Target, a TOBE domain-containing protein from Solidesulfovibrio: MPASARNAFFGQVTHVRRGTLLTEVSLRAQGGLSLASVITTESFESLLLSEGAAVTALIKPPEVLVGRENGGLHTSARNNFKGRVTSLRSDGVAVEVMGKLDGGTPMCALITAKSLTSLEIKENDEVSFFFKAVNVILSAS

Starting design, a 73-residue minibinder: GIDFTKFSKDDLVLIAEVLANEVYHGNPKQKRLALQSPLGREIAKVDDFEKVSKDTLIKYIKFMYAIKRKAAQ

Here is the predicted structure of the unmutated complex.
Amino acid sequence: MPASARNAFFGQVTHVRRGTLLTEVSLRAQGGLSLASVITTESFESLLLSEGAAVTALIKPPEVLVGRENGGLHTSARNNFKGRVTSLRSDGVAVEVMGKLDGGTPMCALITAKSLTSLEIKENDEVSFFFKAVNVILSAS
Amino acid sequence: GIDFTKFSKDDLVLIAEVLANEVYHGNPKQKRLALQSPLGREIAKVDDFEKVSKDTLIKYIKFMYAIKRKAAQ
Repeated sequence: MPASARNAFFGQVTHVRRGTLLTEVSLRAQGGLSLASVITTESFESLLLSEGAAVTALIKPPEVLVGRENGGLHTSARNNFKGRVTSLRSDGVAVEVMGKLDGGTPMCALITAKSLTSLEIKENDEVSFFFKAVNVILSAS
Repeated sequence: GIDFTKFSKDDLVLIAEVLANEVYHGNPKQKRLALQSPLGREIAKVDDFEKVSKDTLIKYIKFMYAIKRKAAQ
């Protein structure tokens, strides 16, 4: 089964912080996940979103980072979810890290083979998947 | 219009990052239009907008907003 396309979160808008050029949108997604996205205010307006509206959040695997919580990794990433690695698929340079978040939502990250080795990530390891709000794309459902 | 010269470099970097994500990863039509231009191809190759000068960031931002407007037609 192909598993490398993209990560999608289906939910509802919970809060909007509107700025002149950029808008931060908070949403509650499947599995009880709370996500944040920062998009242009122009895009926000064109989506016609408001609190309670159905929304889809998308994040591409290369924009997802993997880490160990107690490994001292400092991050400004707004979205950080605990999960478990379910499979690893490598081409020798890049590794597709498939996981399942707490609550059952699937997650995919694409990292370098060097990063995988440095973090000593193996199947069934508990990890954090994290990504920046600016890397999250919103679509109206 | 908006006078981007009044924004700090840090704000311009954030705006450019969000715009580039939308143009190059969020909308196939926008990506195609952007890649038809030498400037759009230049932006697509930027690894780190923090290393780009303020004047160049403004040029990129204006270009990417123009792409979004063109794609909306």

The site combines a hydrophobic patch (target Leu21, Leu22, Val38, Ile39, Val134 and Ile137) with polar groups on Thr40, Glu42, Ser43, Lys60 and Asn135. The binder lays helix 1 across it, with further contacts from its N-terminal loop and helix 4. All structures and effects here are computed, and none has been confirmed by experiment.

The first mutant changes isoleucine 15 to leucine in helix 1, where the isoleucine rests on target Leu22. It ranks better than the start and becomes the current lead. Leu15 reaches target Leu21, so moving the side chain's branch point may improve the fit. Elsewhere, target Glu42 gains a salt bridge with binder Lys68, though it also comes near the like charge of binder Glu22.

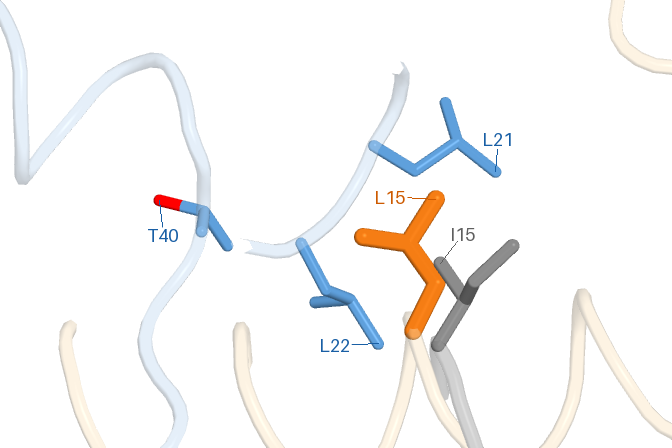
Isoleucine 15 to leucine, with the old side chain gray, the new one orange, and target Leu21, Leu22 and Thr40 blue. Only one of the repeated predictions is pictured each time, with dashes for its possible hydrogen bonds; the text goes by what most predictions agree on, which may be fewer bonds.

Next, helix 1 takes leucine 14 to isoleucine, glutamate 17 to histidine and histidine 25 to tyrosine. Leu14 touches target Leu22 and Val134, Glu17 has no steady partner, and His25 hydrogen bonds to target Lys60. Predicted affinity rises, and all three are kept. Ile14 retains only Leu22, His17 meets Val134 and hydrogen bonds to target Asn135, and Tyr25 lies against Lys60 without the hydrogen bond. The His17 contacts are a plausible source of the gain, but no substitution is isolated.

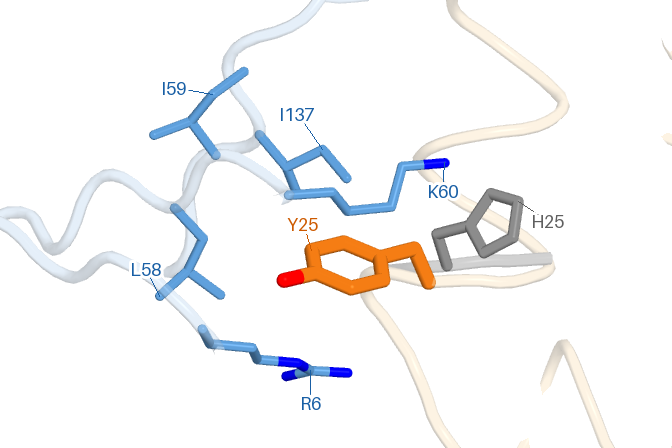
Histidine 25 to tyrosine, with target Arg6, Lys60 and Ile137.

In the binder's loop, phenylalanine 7 to isoleucine replaces a ring that sits against target Leu21. The calculation favors this mutant, making it the current lead. Ile7 only grazes Leu21, so the contacts don't explain the gain.

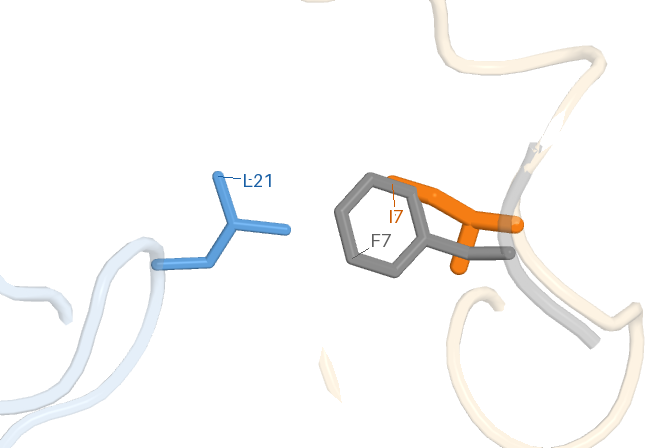
Phenylalanine 7 to isoleucine beside target Leu21.

Isoleucine 2 to threonine alters another loop residue that leans on target Leu21. Predicted binding is essentially unchanged, and the lead stays. Thr2 gives up most of that contact, while binder Asn21 gains a hydrogen bond to target Lys60. Either the loop contact matters little or the changes offset each other.

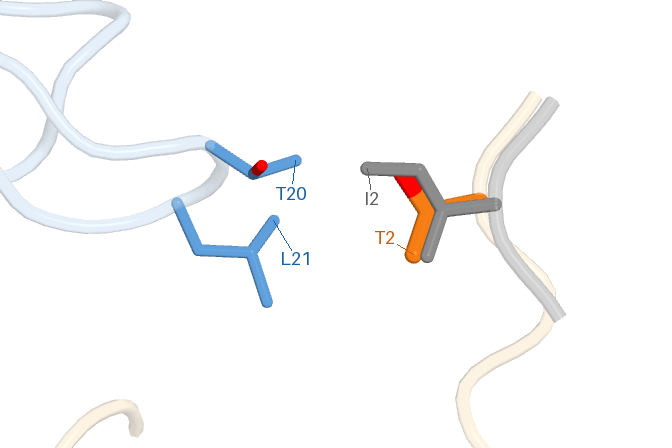
Isoleucine 2 to threonine near target Thr20 and Leu21.

Back in helix 1, leucine 19 to tyrosine enlarges a side chain packed against target Thr40. The mutant ranks far worse and is dropped. Tyr19 keeps Thr40 and hydrogen bonds to target Glu42, which now also contacts binder Tyr65 but loses its salt bridge to binder Lys68. The ring may be too bulky to fit without disturbing its neighbors.

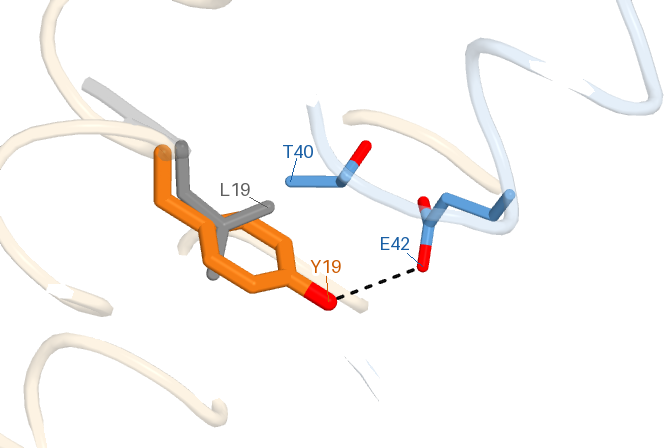
Leucine 19 to tyrosine, with target Thr40 and Glu42.

Lysine 68 to arginine changes the helix 4 residue that lies along target Glu42, forms a salt bridge with it and hydrogen bonds to target Ser43. Predicted affinity falls sharply, so lysine stays. Arg68 keeps both polar interactions and adds a hydrogen bond to target Thr40, but no longer packs against Glu42. Its broad guanidinium group may fit less well, although the contacts hardly account for so large a drop.

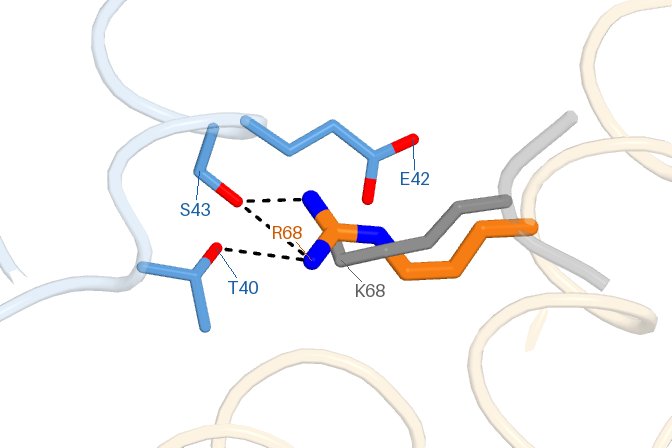
Lysine 68 to arginine, with target Thr40, Glu42 and Ser43.

Another mutant combines valine 18 to leucine, asparagine 21 to aspartate and tyrosine 25 to lysine. In the lead, Val18 nestles among target Leu22, Val38, Ile39 and Val134, Asn21 touches target Ile137, and Tyr25 touches target Lys60. The set is strongly disfavored and is discarded. The binder can no longer be placed with confidence, so there are no new contacts to read. Crowding at position 18 and repulsion between Lys25 and target Lys60 are both possible.

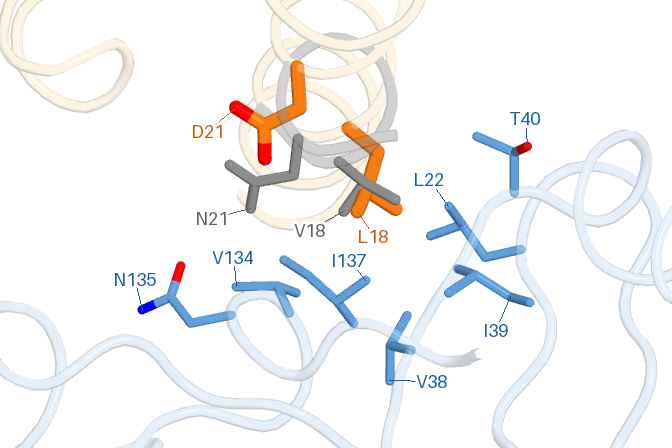
Valine 18 to leucine and asparagine 21 to aspartate, with target Leu22, Val38, Ile39, Val134 and Ile137.

Glutamate 22 to histidine replaces a helix 1 carboxylate that hydrogen bonds to target Ser43 and to both the backbone and side chain of target Thr40. It underperforms badly in silico and is not kept. His22 lies against target Ile39 and Ile137 instead, and binder Leu15 loses target Leu21 and Leu22. Those hydrogen bonds probably hold the helix in position.

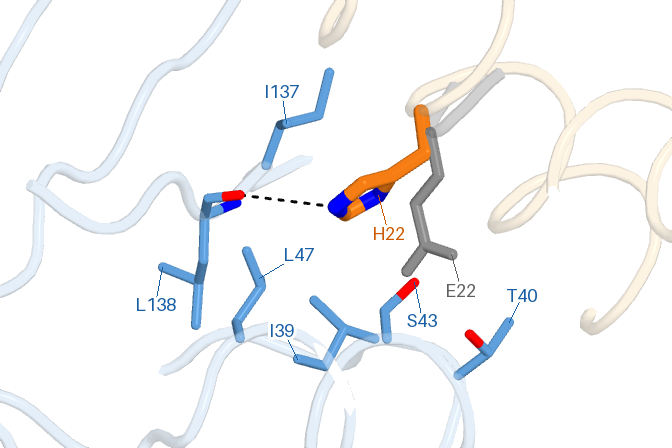
Glutamate 22 to histidine, with target Ile39, Thr40, Ser43 and Ile137.

Histidine 17 to phenylalanine, valine 18 to isoleucine and tyrosine 65 to phenylalanine come together. His17 contacts target Val134 and Asn135, Val18 sits in the hydrophobic patch, and Tyr65 in helix 4 brushes target Leu21, Thr40 and Glu42. Predicted binding is greatly reduced, and the lead stands. Phe17 cannot hydrogen bond to Asn135, Ile18 misses target Val38, and binder Leu15 comes away from both target leucines. Any of these losses could contribute, and a new bond from binder Asn21 to target Lys60 evidently fails to compensate.

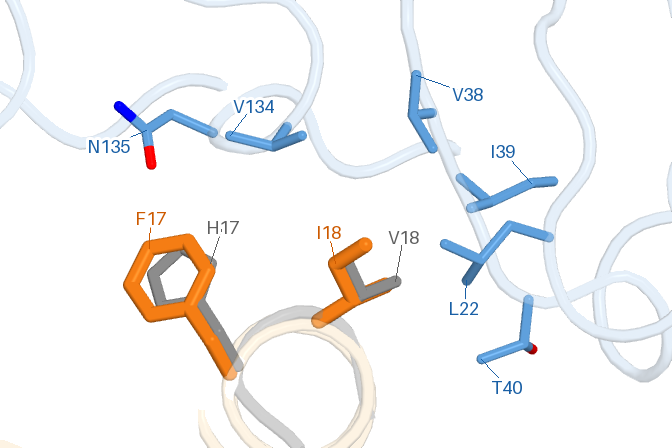
Valine 18 to isoleucine and histidine 17 to phenylalanine, with target Leu22, Val38, Val134 and Asn135.

Tyrosine 65 to phenylalanine alone removes just the hydroxyl from that lightly contacting ring. This ranks worse than the lead and is set aside. Phe65 keeps only a faint contact with target Glu42, suggesting that the hydroxyl helps at the interface edge. The triple mutant fares worse still, so its other substitutions probably carry a cost too.

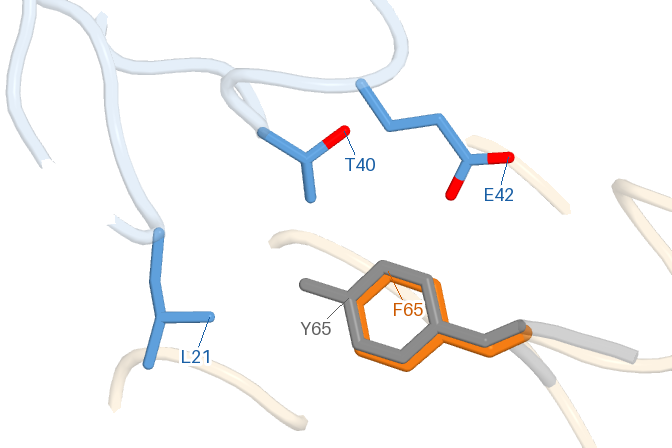
Tyrosine 65 to phenylalanine, with target Leu21, Thr40 and Glu42.

Leucine 15 to alanine shortens a side chain that spans target Leu21 and Leu22 in the current lead. The calculation strongly disfavors it, and leucine remains. Ala15 scarcely reaches either residue. Binder Ile7 and Ile14 close in on them, but apparently cannot replace a large hydrophobic group at position 15.

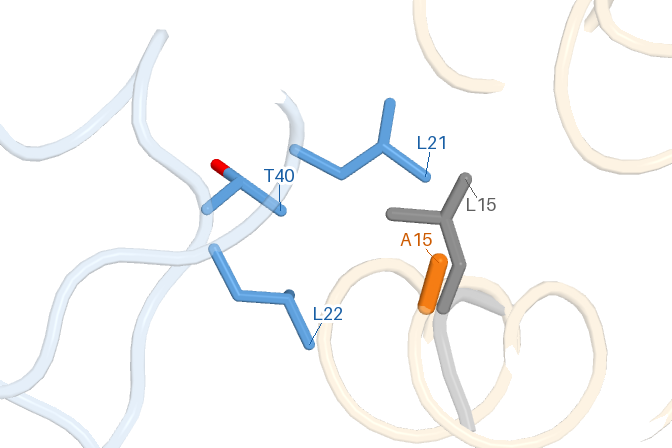
Leucine 15 to alanine, with target Leu21, Leu22 and Thr40.

Glutamate 22 to lysine reverses the charge of the residue that bonds to target Thr40 and Ser43 near target Glu42. Predicted affinity falls steeply, so glutamate is retained. Lys22 bonds to the backbone of target Leu138 instead, and binder Leu15 loses target Leu22. The original hydrogen bonds seem worth much more than any relief from charge repulsion.

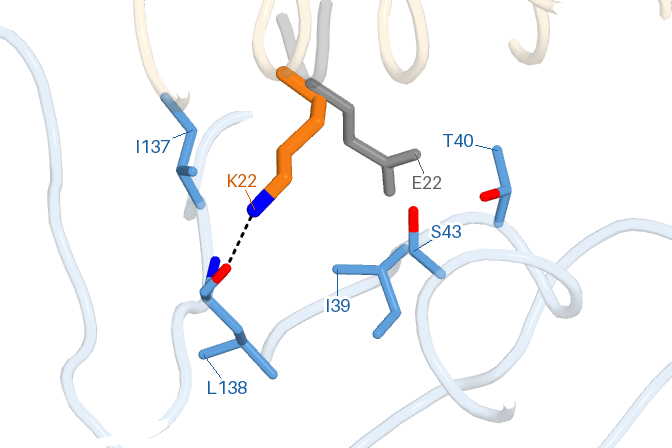
Glutamate 22 to lysine, with target Thr40, Ser43 and Leu138.

The next combination is leucine 19 to phenylalanine, glutamate 22 to isoleucine and tyrosine 25 to arginine, affecting contacts with target Thr40, Ser43 and Lys60. It ranks far worse and is not carried forward. No reliable binding arrangement emerges. Isoleucine cannot make the glutamate's hydrogen bonds, but added bulk at 19 or positive charge at 25 could also be responsible.

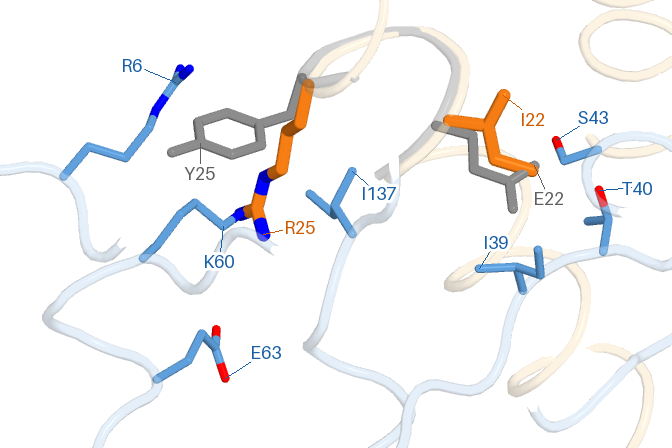
Glutamate 22 to isoleucine and tyrosine 25 to arginine, overlaid on the lead's pose, with target Thr40, Ser43 and Lys60.

Tyrosine 25 to aspartate puts a negative charge where the ring meets target Lys60. The two designs rank about level, so the lead keeps tyrosine. Asp25 forms a salt bridge with Lys60 and touches target Ile137, while binder Leu15 loses target Leu22. These changes may cancel, and exposed salt bridges often add little.

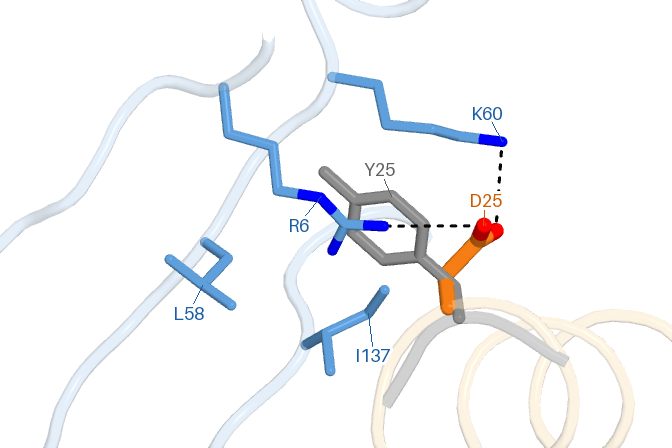
Tyrosine 25 to aspartate, with target Arg6, Lys60 and Ile137.

Leucine 19 to phenylalanine now appears by itself, at the contact with target Thr40. It underperforms the lead by a wide margin in silico and is dropped. Phe19 still touches Thr40, and binder Asn21 gains a hydrogen bond to target Lys60, so the contacts show no obvious defect. Together with the tyrosine result, this suggests that aromatic rings fit poorly here.

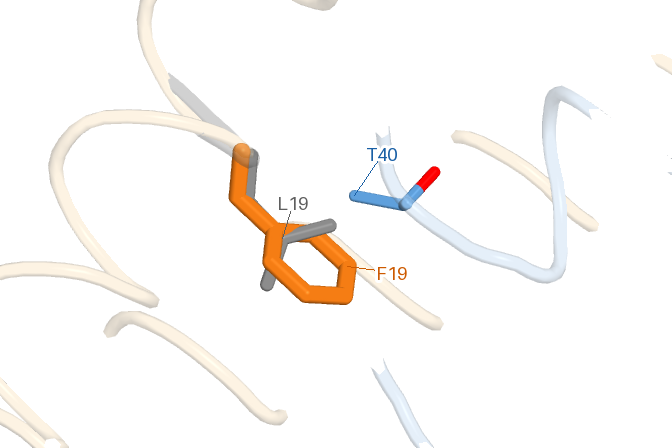
Leucine 19 to phenylalanine beside target Thr40.

Isoleucine 2 to valine trims the loop residue resting on target Leu21. Predicted affinity holds about steady, and the lead is unchanged. Val2 preserves the contact and, like threonine, points to a tolerant position.

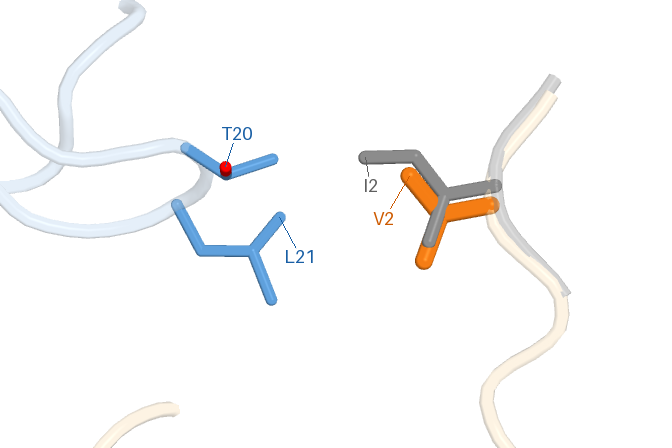
Isoleucine 2 to valine near target Thr20 and Leu21.

The best design overall carries phenylalanine 7 to isoleucine, leucine 14 to isoleucine, isoleucine 15 to leucine, glutamate 17 to histidine and histidine 25 to tyrosine. It ranks far better than the start, and its interface is predicted with confidence.

Final sequence: GIDFTKISKDDLVILAHVLANEVYYGNPKQKRLALQSPLGREIAKVDDFEKVSKDTLIKYIKFMYAIKRKAAQ

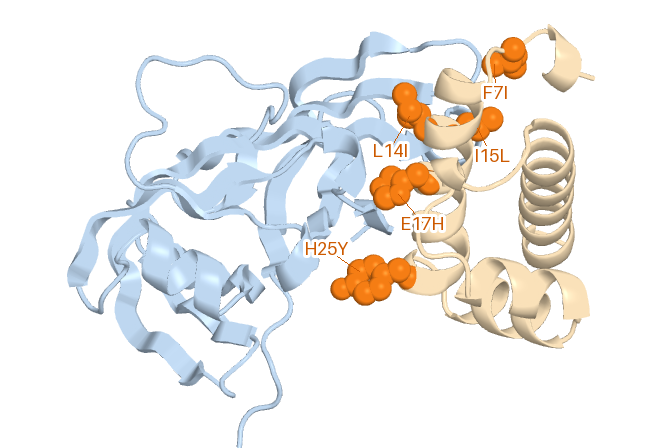
The final complex, with the target pale blue, the binder pale orange and the substituted side chains as orange spheres.

Against this target, the predictions favor a helix with closely fitted aliphatic residues beside a polar anchor. Binder Leu15 covers target Leu21 and Leu22, Val18 sits in the hydrophobic patch, and Leu19 rests on target Thr40. Binder Glu22 hydrogen bonds to target Thr40 and Ser43, while helix 4 supplies Lys68 for target Glu42 and Ser43, with Tyr65 alongside. Binder His17 appears well suited to target Val134 and Asn135, though the evidence for positions 17 and 18 comes only from combined substitutions.

The binder's edges allow more freedom: position 2 accepts valine or threonine, position 25 takes tyrosine or aspartate, and position 7 prefers isoleucine to phenylalanine. The calculations argue against alanine at 15, aromatic rings at 19, replacing Glu22, removing the Tyr65 hydroxyl and using arginine at 68. Larger residues at 18 and positive charges at 25 also deserve caution, although they occur only in disfavored combinations.